# Reshaping a minibinder against a putative quinol monooxygenase

The target was a putative quinol monooxygenase from Vitreimonas, and the starting design was an 88-residue minibinder.

Target: MVWEVLREPHPSKSAHSAAVCLVVRAEARNGAEERVGKLLREFAYQVRNDELGCDSYVVTRLMGADGHFAAHARFVDFTAFRAHGETEHLESLLDRLTPLLASPFSMEIYFEL

Starting design: MKKKYVTLNIKNKAVYNKDGDLLGAIIRVLMSYNDPNARFPKKTVEAMLDEIEKMIDEIEKLVEELLEEDSDGDIILELEKKLKVEVD

Folding the sequences together gives this model.
């Protein structure tokens, strides 16, 4: 009798091992739209190049609204997501970005099934 | 106000099936400052990440307990935590 060959494990039962998807939304102050966009694009490039746990980091602008941006990212697991939060380049971005925002950025964190 | 702080409101909502598989989850972080010139320091990010991880652990523990209590369907859990972090 041959053991049943197990297909890929069921989706994670623990969020700690699941890949992490992040959506961050930012609204630039009036007149700061281009600067915010530039900072976010440069940051995305740095994350993609410097963080081994980052599978993707994409900055987008809301269609029809110059000052509304979103970042869409995937990290291999929560450890990688936590490491992203602890980087010096994120700290630098937050210092430069915060004065340019009309309101605090918002964040949604999803666990991949 | 002499002190600057950031308030983080963290909502963690998760859905598990009766077998304990994660069907979906979302964590939302809403932030507010008491001063428009407040900075968002790395320690605030670290505090946020620590609380998120604790909330995940709390939800998973509750799921284990509910599964032992003969749950009839999907398990829907929501936790909300508020952090207030002093900043420069």
């Amino acid at each position: 009798m041959v053991w049943e060959v197990l297909r890929e494990p069921h989706p994670s039962k623990s969020a700690h091992s699941a890949a992490v998807c992040l959506v961050v939304r930012a609204e630039a102050r009036n007149g700061a739209e281009e600067r915010v966009g530039k900072l976010l694009r440069e940051f995305a490039y740095q994350v993609r190049n410097d963080e081994l746990g980052c599978d993707s980091y994409v900055v987008t602008r809301l269609m029809g609204a110059d000052g509304h941006f979103a970042a869409h990212a995937r990290f291999v697991d929560f450890t990688a997501f936590r490491a992203h939060g602890e980087t010096e380049h994120l700290e630098s971005l937050l210092d430069r970005l915060t004065p340019l925002l009309a309101s605090p950025f918002s964040m949604e964190i999803y666990f991949e099934l | 106000m002499k002190k600057k702080y950031v308030t983080l409101n963290i909502k963690n909502k998760a859905v598990y099936n009766k077998d304990g598989d994660l069907l979906g989850a979302i964590i939302r972080v809403l932030m507010s400052y008491n001063d428009p010139n407040a900075r968002f320091p790395k320690k605030t990010v670290e505090a946020m990440l620590d609380e998120i991880e604790k909330m995940i652990d709390e939800i998973e523990k509750l799921v284990e307990e509910l599964l032992e209590e003969d749950s009839d369907g999907d398990i829907i859990l929501e936790l909300e935590k508020k952090l207030k972090v002093e900043v420069d």

The binder laid its second strand alongside a target strand, with backbone hydrogen bonds from its Ile27 and Val29 to target Ile109 and Met107. Its first helix covered the neighboring surface, where Leu49, Ile52 and Ile56 met a patch including target Phe78, Phe81 and Phe111, while Asp50 and Glu53 formed salt bridges with target Arg82. Between strand and helix, the binder's Phe40 rested on target Leu94 and Phe105.

All structures and binding effects here were computed, and none has been tested experimentally. Each step added mutations to the best design so far, called the baseline.

Step 1. The mutations were G24F, I27G, M31F and V45A, and the resulting binder was predicted to be looser than the baseline. It could not be placed reliably on the target. Binder Ile27 had packed against target Ile109 and Phe111, so glycine may have cost both that packing and some strand rigidity, though the other mutations could also have contributed.

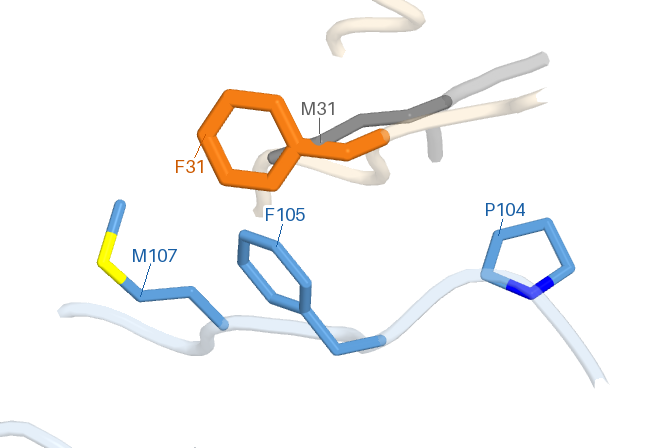
M31F beside target Pro104, Phe105 and Met107, with the old side chain gray, the new one orange and target residues blue. Dashes in these pictures mark polar contacts in a single prediction; a bond that most other predictions lack is treated as absent in the text.

Step 2. The L22F, I26M, K42I and E46K variant was dropped for weaker predicted binding. Its position on the target was uncertain. Binder Lys42 had hydrogen-bonded to the backbone of target Glu86, which an isoleucine side chain cannot do. Position 46 lost an acid near that same glutamate, but any benefit was hidden in the combination.

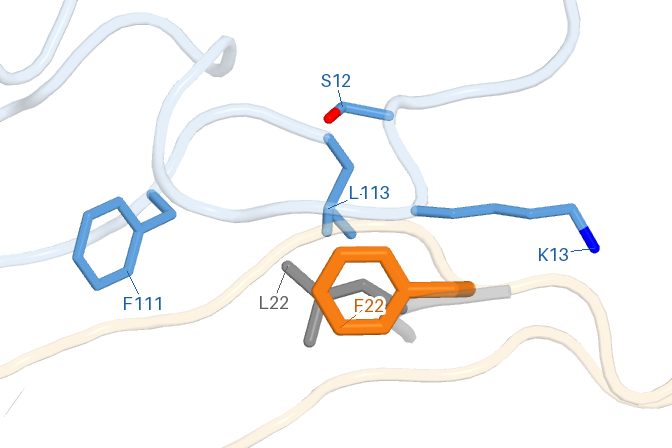
L22F near target Lys13, Phe111 and Leu113, with the variant overlaid on the earlier pose.

Step 3. E46R, M48A, L49E and D50E versus the baseline: the predicted advantage went to the baseline. No dependable complex emerged. In the binder's helix, Met48 had covered target Met107, and Leu49 had lain against target Phe81, Arg82 and Gly85. Shrinking one and charging the other plausibly weakened this largely hydrophobic contact.

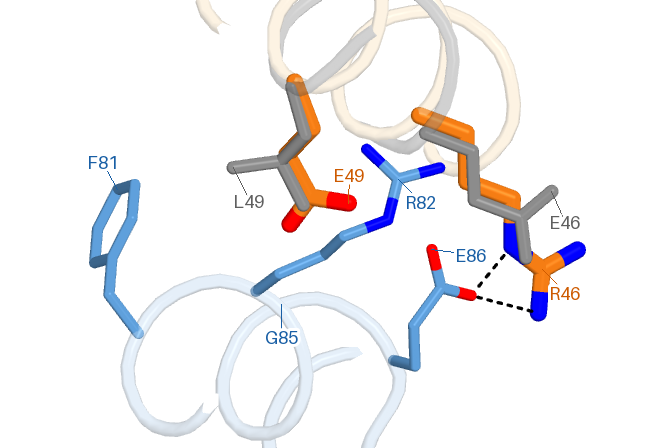
L49E and E46R with target Phe81, Arg82, Gly85 and Glu86.

Step 4. According to the prediction, the I26V and L30N variant bound better and became the baseline. On the binder's strand, Val26 kept its contact with target Tyr110 but gave up Glu108, and Asn30 grazed target Ser106. Binder Val29 also gained packing against target Met107. The strand may have seated more snugly, though neither mutation was tested alone.

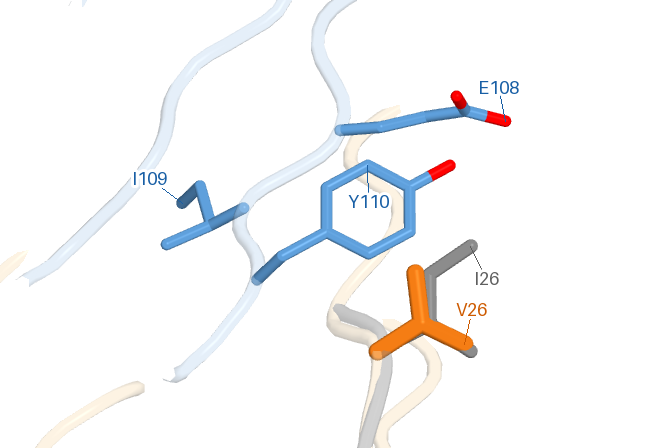
I26V beside target Glu108, Ile109 and Tyr110.

Step 5. From what the model said, R28P, A38K, F40H and I56W likely diminished binding greatly. The binding mode was unresolved. Proline removed binder Arg28's salt bridge to target Glu108 and generally suits strands poorly. Histidine made the loop contact with target Leu94 and Phe105 more polar, while tryptophan may have crowded target His16, Phe78 and Phe111.

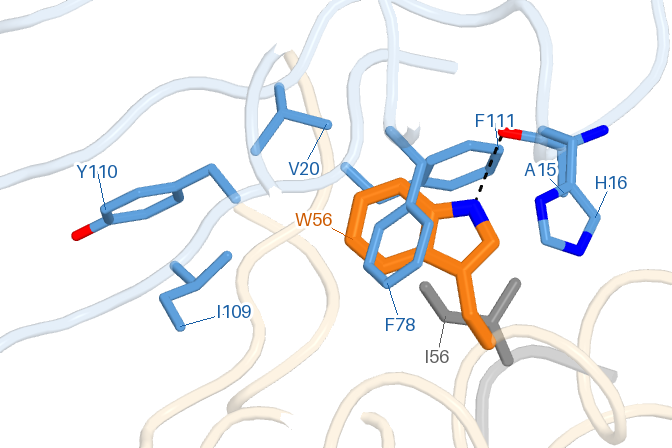
I56W among target His16, Phe78, Ile109 and Phe111.

Step 6. Next came M31Y, R39K, I52W and I56L, giving a binder expected to be far looser than the baseline. It found no convincing placement. Binder Ile52 and Ile56 had both packed against target Phe78, so enlarging one and reshaping the other may have spoiled a shared fit.

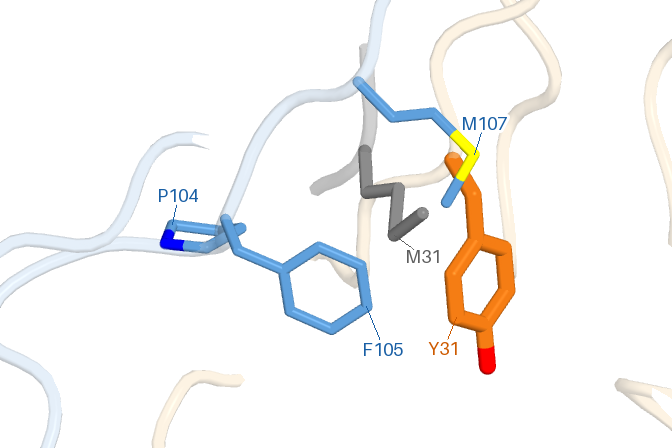
M31Y near target Pro104, Phe105 and Met107, with the variant superimposed on the earlier pose.

Step 7. The M31Q and L49F variant was set aside, with much weaker predicted binding. Binder Met31 had touched target Phe105, and Leu49 had met the target's helix around Phe81. One became more polar and the other bulkier, but without a trustworthy structure, the contacts could not explain the loss.

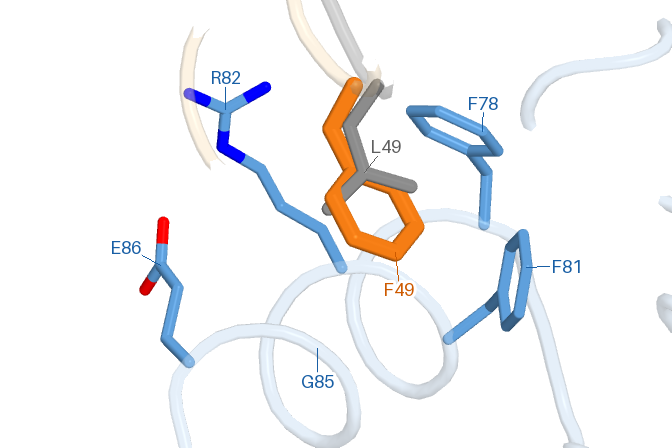
L49F with target Phe78, Phe81, Arg82 and Gly85.

Step 8. R28K, V29F, M31L and V45Q against the baseline: the computed comparison favored the baseline. The variant's docking was unclear. Binder Val29 had sat against target Met107, and Val45 against target Gly85. A glycine lets a partner approach closely, so larger side chains at these positions may have been hard to accommodate.

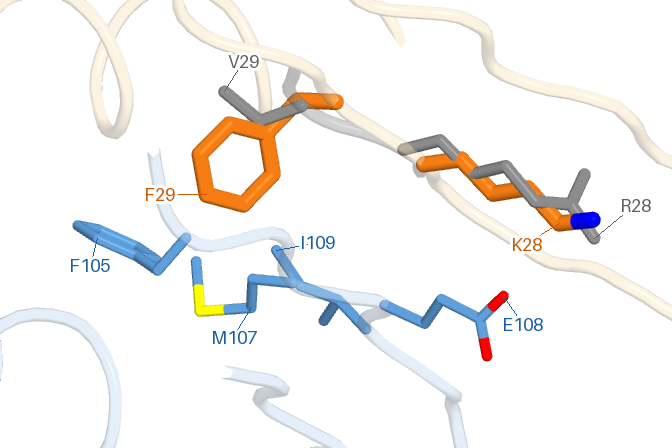
V29F and R28K alongside target Phe105, Met107, Glu108 and Ile109.

Step 9. In the prediction, the L22Y, A25G, R28E and L66A variant bound far better and was carried forward. Leu22, in a binder loop, had only brushed target Leu113, whereas tyrosine packed against both Leu113 and Phe111. Binder Gly25 gave up alanine's contact with target Phe111, possibly making room for the ring, and Val26 regained target Glu108. Binder Ala66 made no lasting contact. The gain came even though binder Glu28 replaced a salt bridge to target Glu108 with a pairing of like charges.

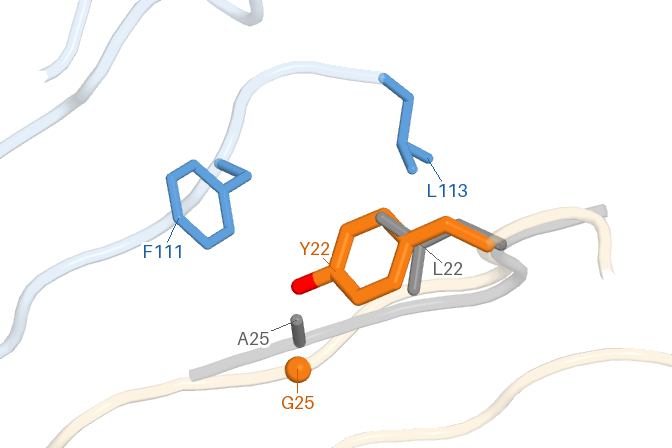
L22Y and A25G beside target Phe111 and Leu113.

Step 10. The model suggested that G20R, Y33M, V45K and E53D sharply reduced binding. Binder Met33 lost most of tyrosine's packing on target Thr98 and Pro104. The shorter Asp53 hydrogen-bonded to target His16 but lost the Arg82 salt bridge. Binder Lys45 bonded to the backbone of target Gly85, while Lys42 lost its hold on target Glu86, and Arg20 only skimmed the surface. The new hydrogen bonds apparently did not repay the losses.

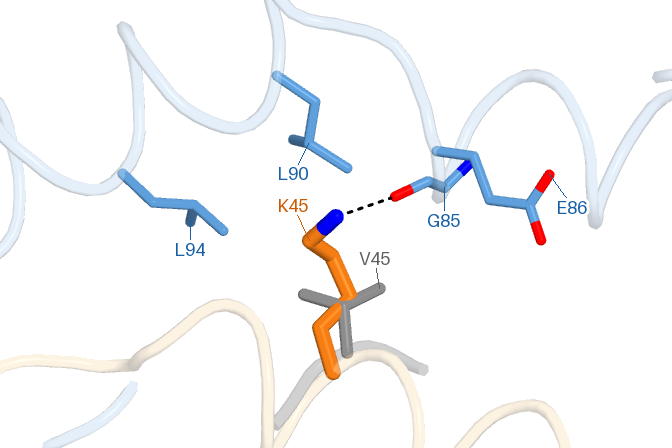
V45K near target Gly85, Glu86, Leu90 and Leu94.

Step 11. With V29S, F40M, V45S and I52M, the binder was predicted to be much looser than the baseline. No reliable arrangement was found. All four original side chains had made nonpolar contacts, with target Met107, Leu94 and Phe105, Gly85, and Phe78, respectively. Two small polar serines and two flexible methionines probably filled those spaces less well.

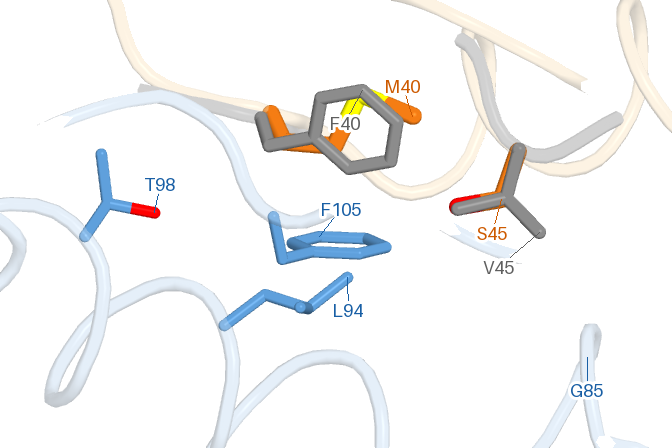
F40M and V45S with target Gly85, Leu94, Thr98 and Phe105.

Step 12. The M31G and E60G variant was discarded for weaker modeled binding. Binder position 31 went from packing on target Pro104 and Phe105 to scarcely reaching them, and position 60 lost its hydrogen bond to the backbone of target Ala15. The binder also shifted, perhaps because contacts had loosened at both ends of the interface.

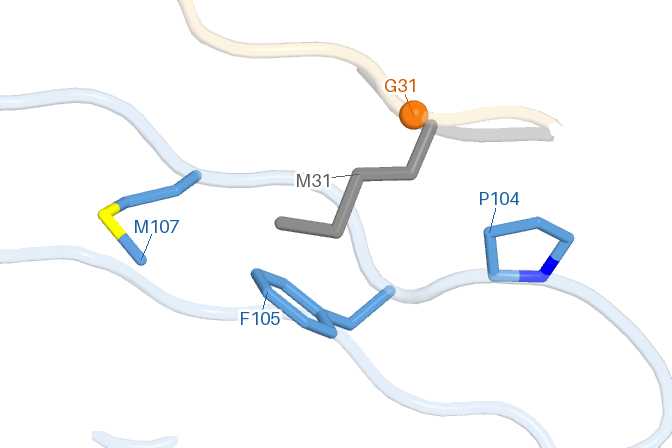
M31G beside target Pro104, Phe105 and Met107.

Step 13. L49Y, D50F, E60A and L67R versus the baseline: the baseline led by a wide predicted margin. The complex was too uncertain to read. The binder's helix lost the acids that had engaged target Arg82 and the Ala15 backbone. Tyrosine at binder position 49 also brought a hydroxyl toward target Phe81, where it may have lacked a partner.

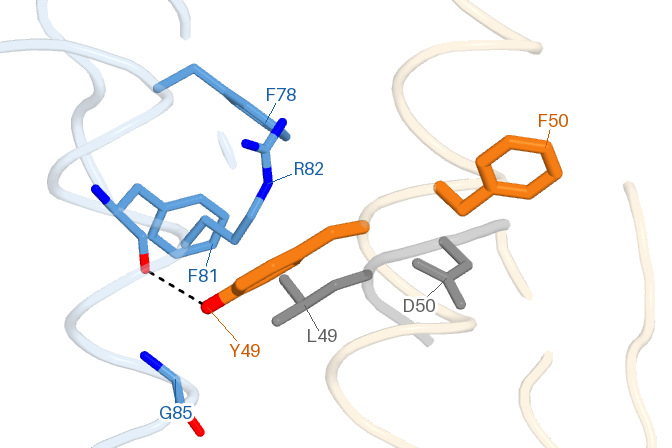
L49Y and D50F with target Phe78, Phe81, Arg82 and Gly85.

Step 14. According to the prediction, the D57E and E64L variant bound about as well as the baseline, which was retained. Binder Glu57, like the aspartate before it, only grazed target His16. Farther along the helix, Leu64 picked up target Pro9, His10 and Pro11, and binder Val63 also reached that Pro11. This extra packing at the rim brought no evident net benefit.

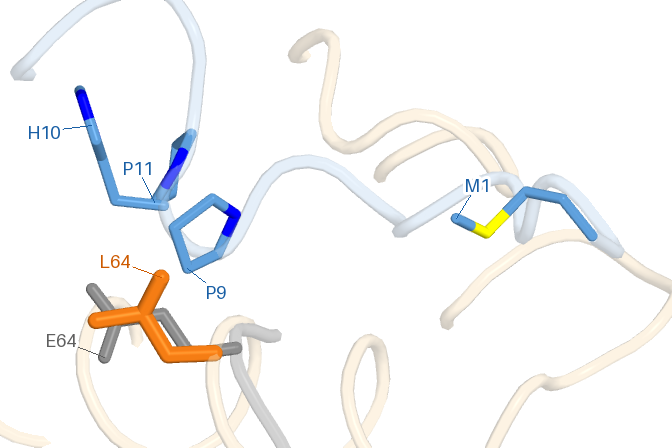
E64L near target Pro9, His10 and Pro11.

Step 15. Judging by the model, G25A and M31V likely weakened binding substantially. Binder Val31 still packed on target Pro104 and Phe105, and Ala25 lightly touched target Ile109, Tyr110 and Phe111. These contacts did not explain so large a drop. The restored methyl group may have fitted poorly with binder Tyr22 present, but valine could equally have been responsible.

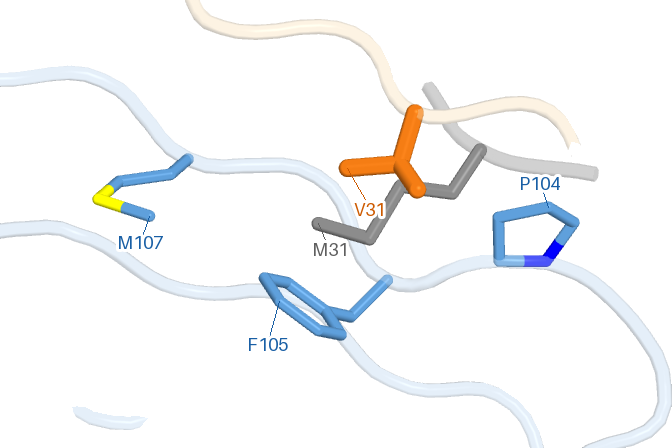
M31V beside target Pro104, Phe105 and Met107.

Step 16. This step tested L23I and I27E, and the resulting binder was predicted to be far looser. It had no well-defined position on the target. Binder Leu23 had been peripheral, whereas Ile27 had packed on target Ile109 within the strand pairing. Placing a charge against that hydrophobic side chain seemed the likelier cause.

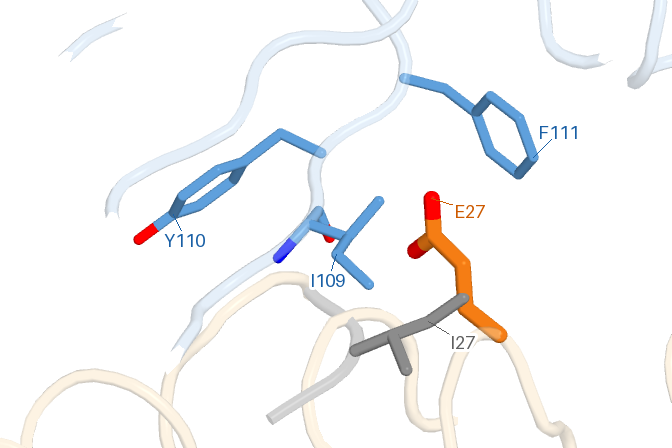
I27E near target Ile109, Tyr110 and Phe111, with the variant overlaid on the earlier pose.

Step 17. The M31Q, P41N, E46K and L49F variant was kept as the baseline, with far stronger predicted binding. Binder Gln31 preserved the packing on target Pro104 and Phe105 and added a hydrogen bond to the Phe105 backbone. Binder Phe49 kept leucine's contacts and also reached target Phe78. Binder Asn41 stayed clear of the target, and Lys46 only brushed target Arg82. As the binder shifted, its Arg39 gained packing on target Thr98, while its hydrogen bonds to target Glu86 and Ala15 disappeared. M31Q and L49F had fared badly in step 7, so their value apparently depended on P41N, E46K or the mutations from step 9.

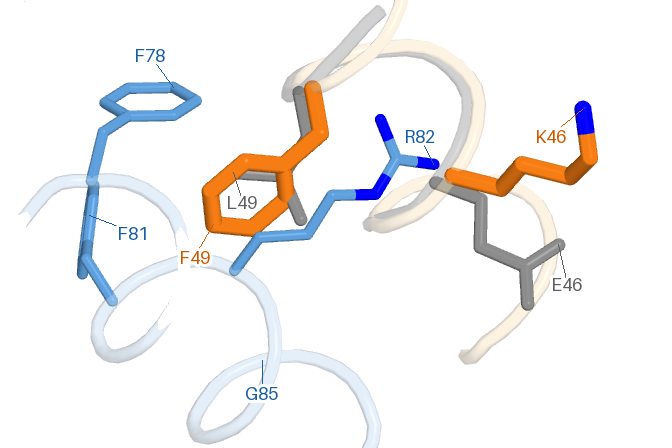
L49F and E46K with target Phe78, Phe81, Arg82 and Gly85.

Step 18. Y22L, Q31S, D57E and L67E against the baseline: the prediction favored the baseline. Binder Leu22 made only faint contact with target Phe111 and Leu113, and Ser31 lost both the packing and the hydrogen bond at target Phe105. Neither new glutamate engaged the target. The binder moved, bringing its Lys46 near the similarly charged target Arg82. The smaller side chains at 22 and 31 were the likeliest explanation.

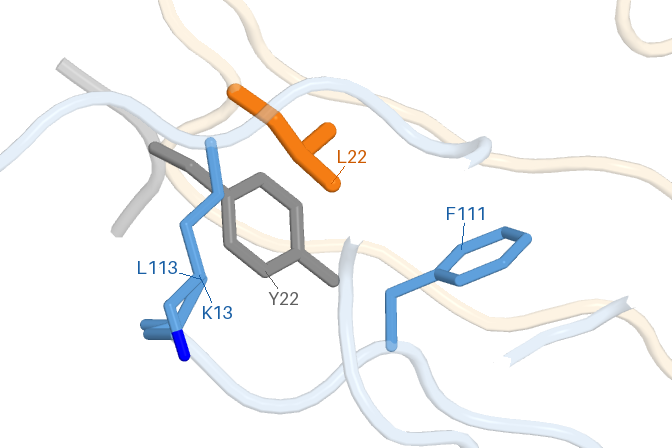
Y22L near target Lys13, Phe111 and Leu113.

Step 19. By the prediction, the Y33W and E53Y variant bound worse than the baseline. Binder Trp33 kept tyrosine's contacts with target Thr98 and Pro104. Binder Tyr53 packed on target His16, Phe78 and Arg82 but could not form glutamate's salt bridge. Binder Gln31 and Ile56 also lost packing on target Phe105 and Phe78, respectively, suggesting that the added bulk disturbed nearby contacts.

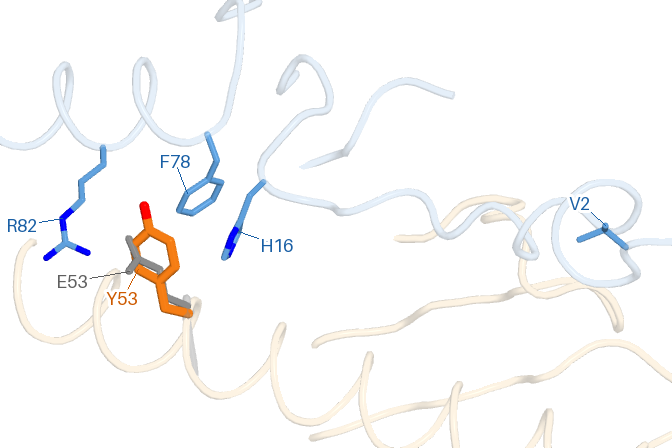
E53Y among target His16, Phe78 and Arg82.

The best design was the one from step 17, combining I26V and L30N; L22Y, A25G, R28E and L66A; and M31Q, P41N, E46K and L49F. Its interface was modeled with confidence, and its predicted binding was far stronger than the starting design's.

Final design: MKKKYVTLNIKNKAVYNKDGDYLGGVIEVNQSYNDPNARFNKKTVKAMFDEIEKMIDEIEKLVEEALEEDSDGDIILELEKKLKVEVD

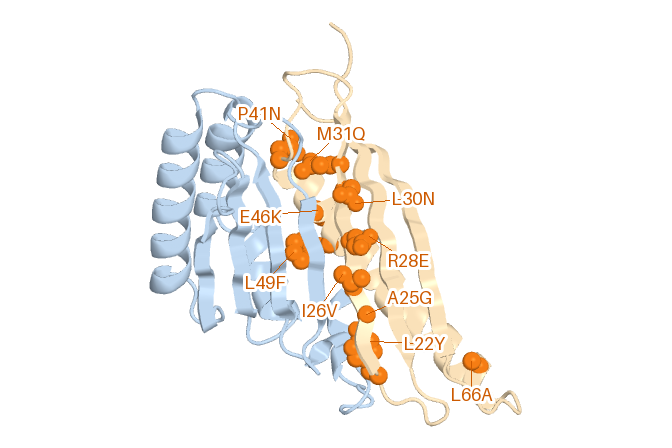
The final complex, with the target pale blue, the binder pale orange and side chains that differ from the start as orange spheres.

The predictions favored a binder that paired with the target's strand at Met107 and Ile109, using branched hydrophobic residues at binder positions 27 and 29. At one end, they favored Tyr22, accompanied by Gly25, over target Phe111 and Leu113. At the other, they favored Gln31, long enough to pack on target Phe105 and bond to its backbone, with aromatic Tyr33 and Phe40 covering target Pro104 and Leu94.

On the binder's helix, the preferred face was hydrophobic: Val45 against target Gly85, Met48 against Met107, and Phe49, Ile52 and Ile56 around Phe78. Salt bridges bordered this patch, from binder Asp50 and Glu53 to target Arg82, Lys42 to Glu91, and Arg39 to Asp95.

Because mutations always came in groups, these preferences were inferences, and Gln31 and Phe49 succeeded in only one of the two settings where they were introduced. The predictions argued against acids at binder positions 27 and 49, glycine or proline within the paired stretch from 27 to 29, tryptophan at 52 or 56, shrinking 22 or 31, and giving up the salt bridges to target Arg82.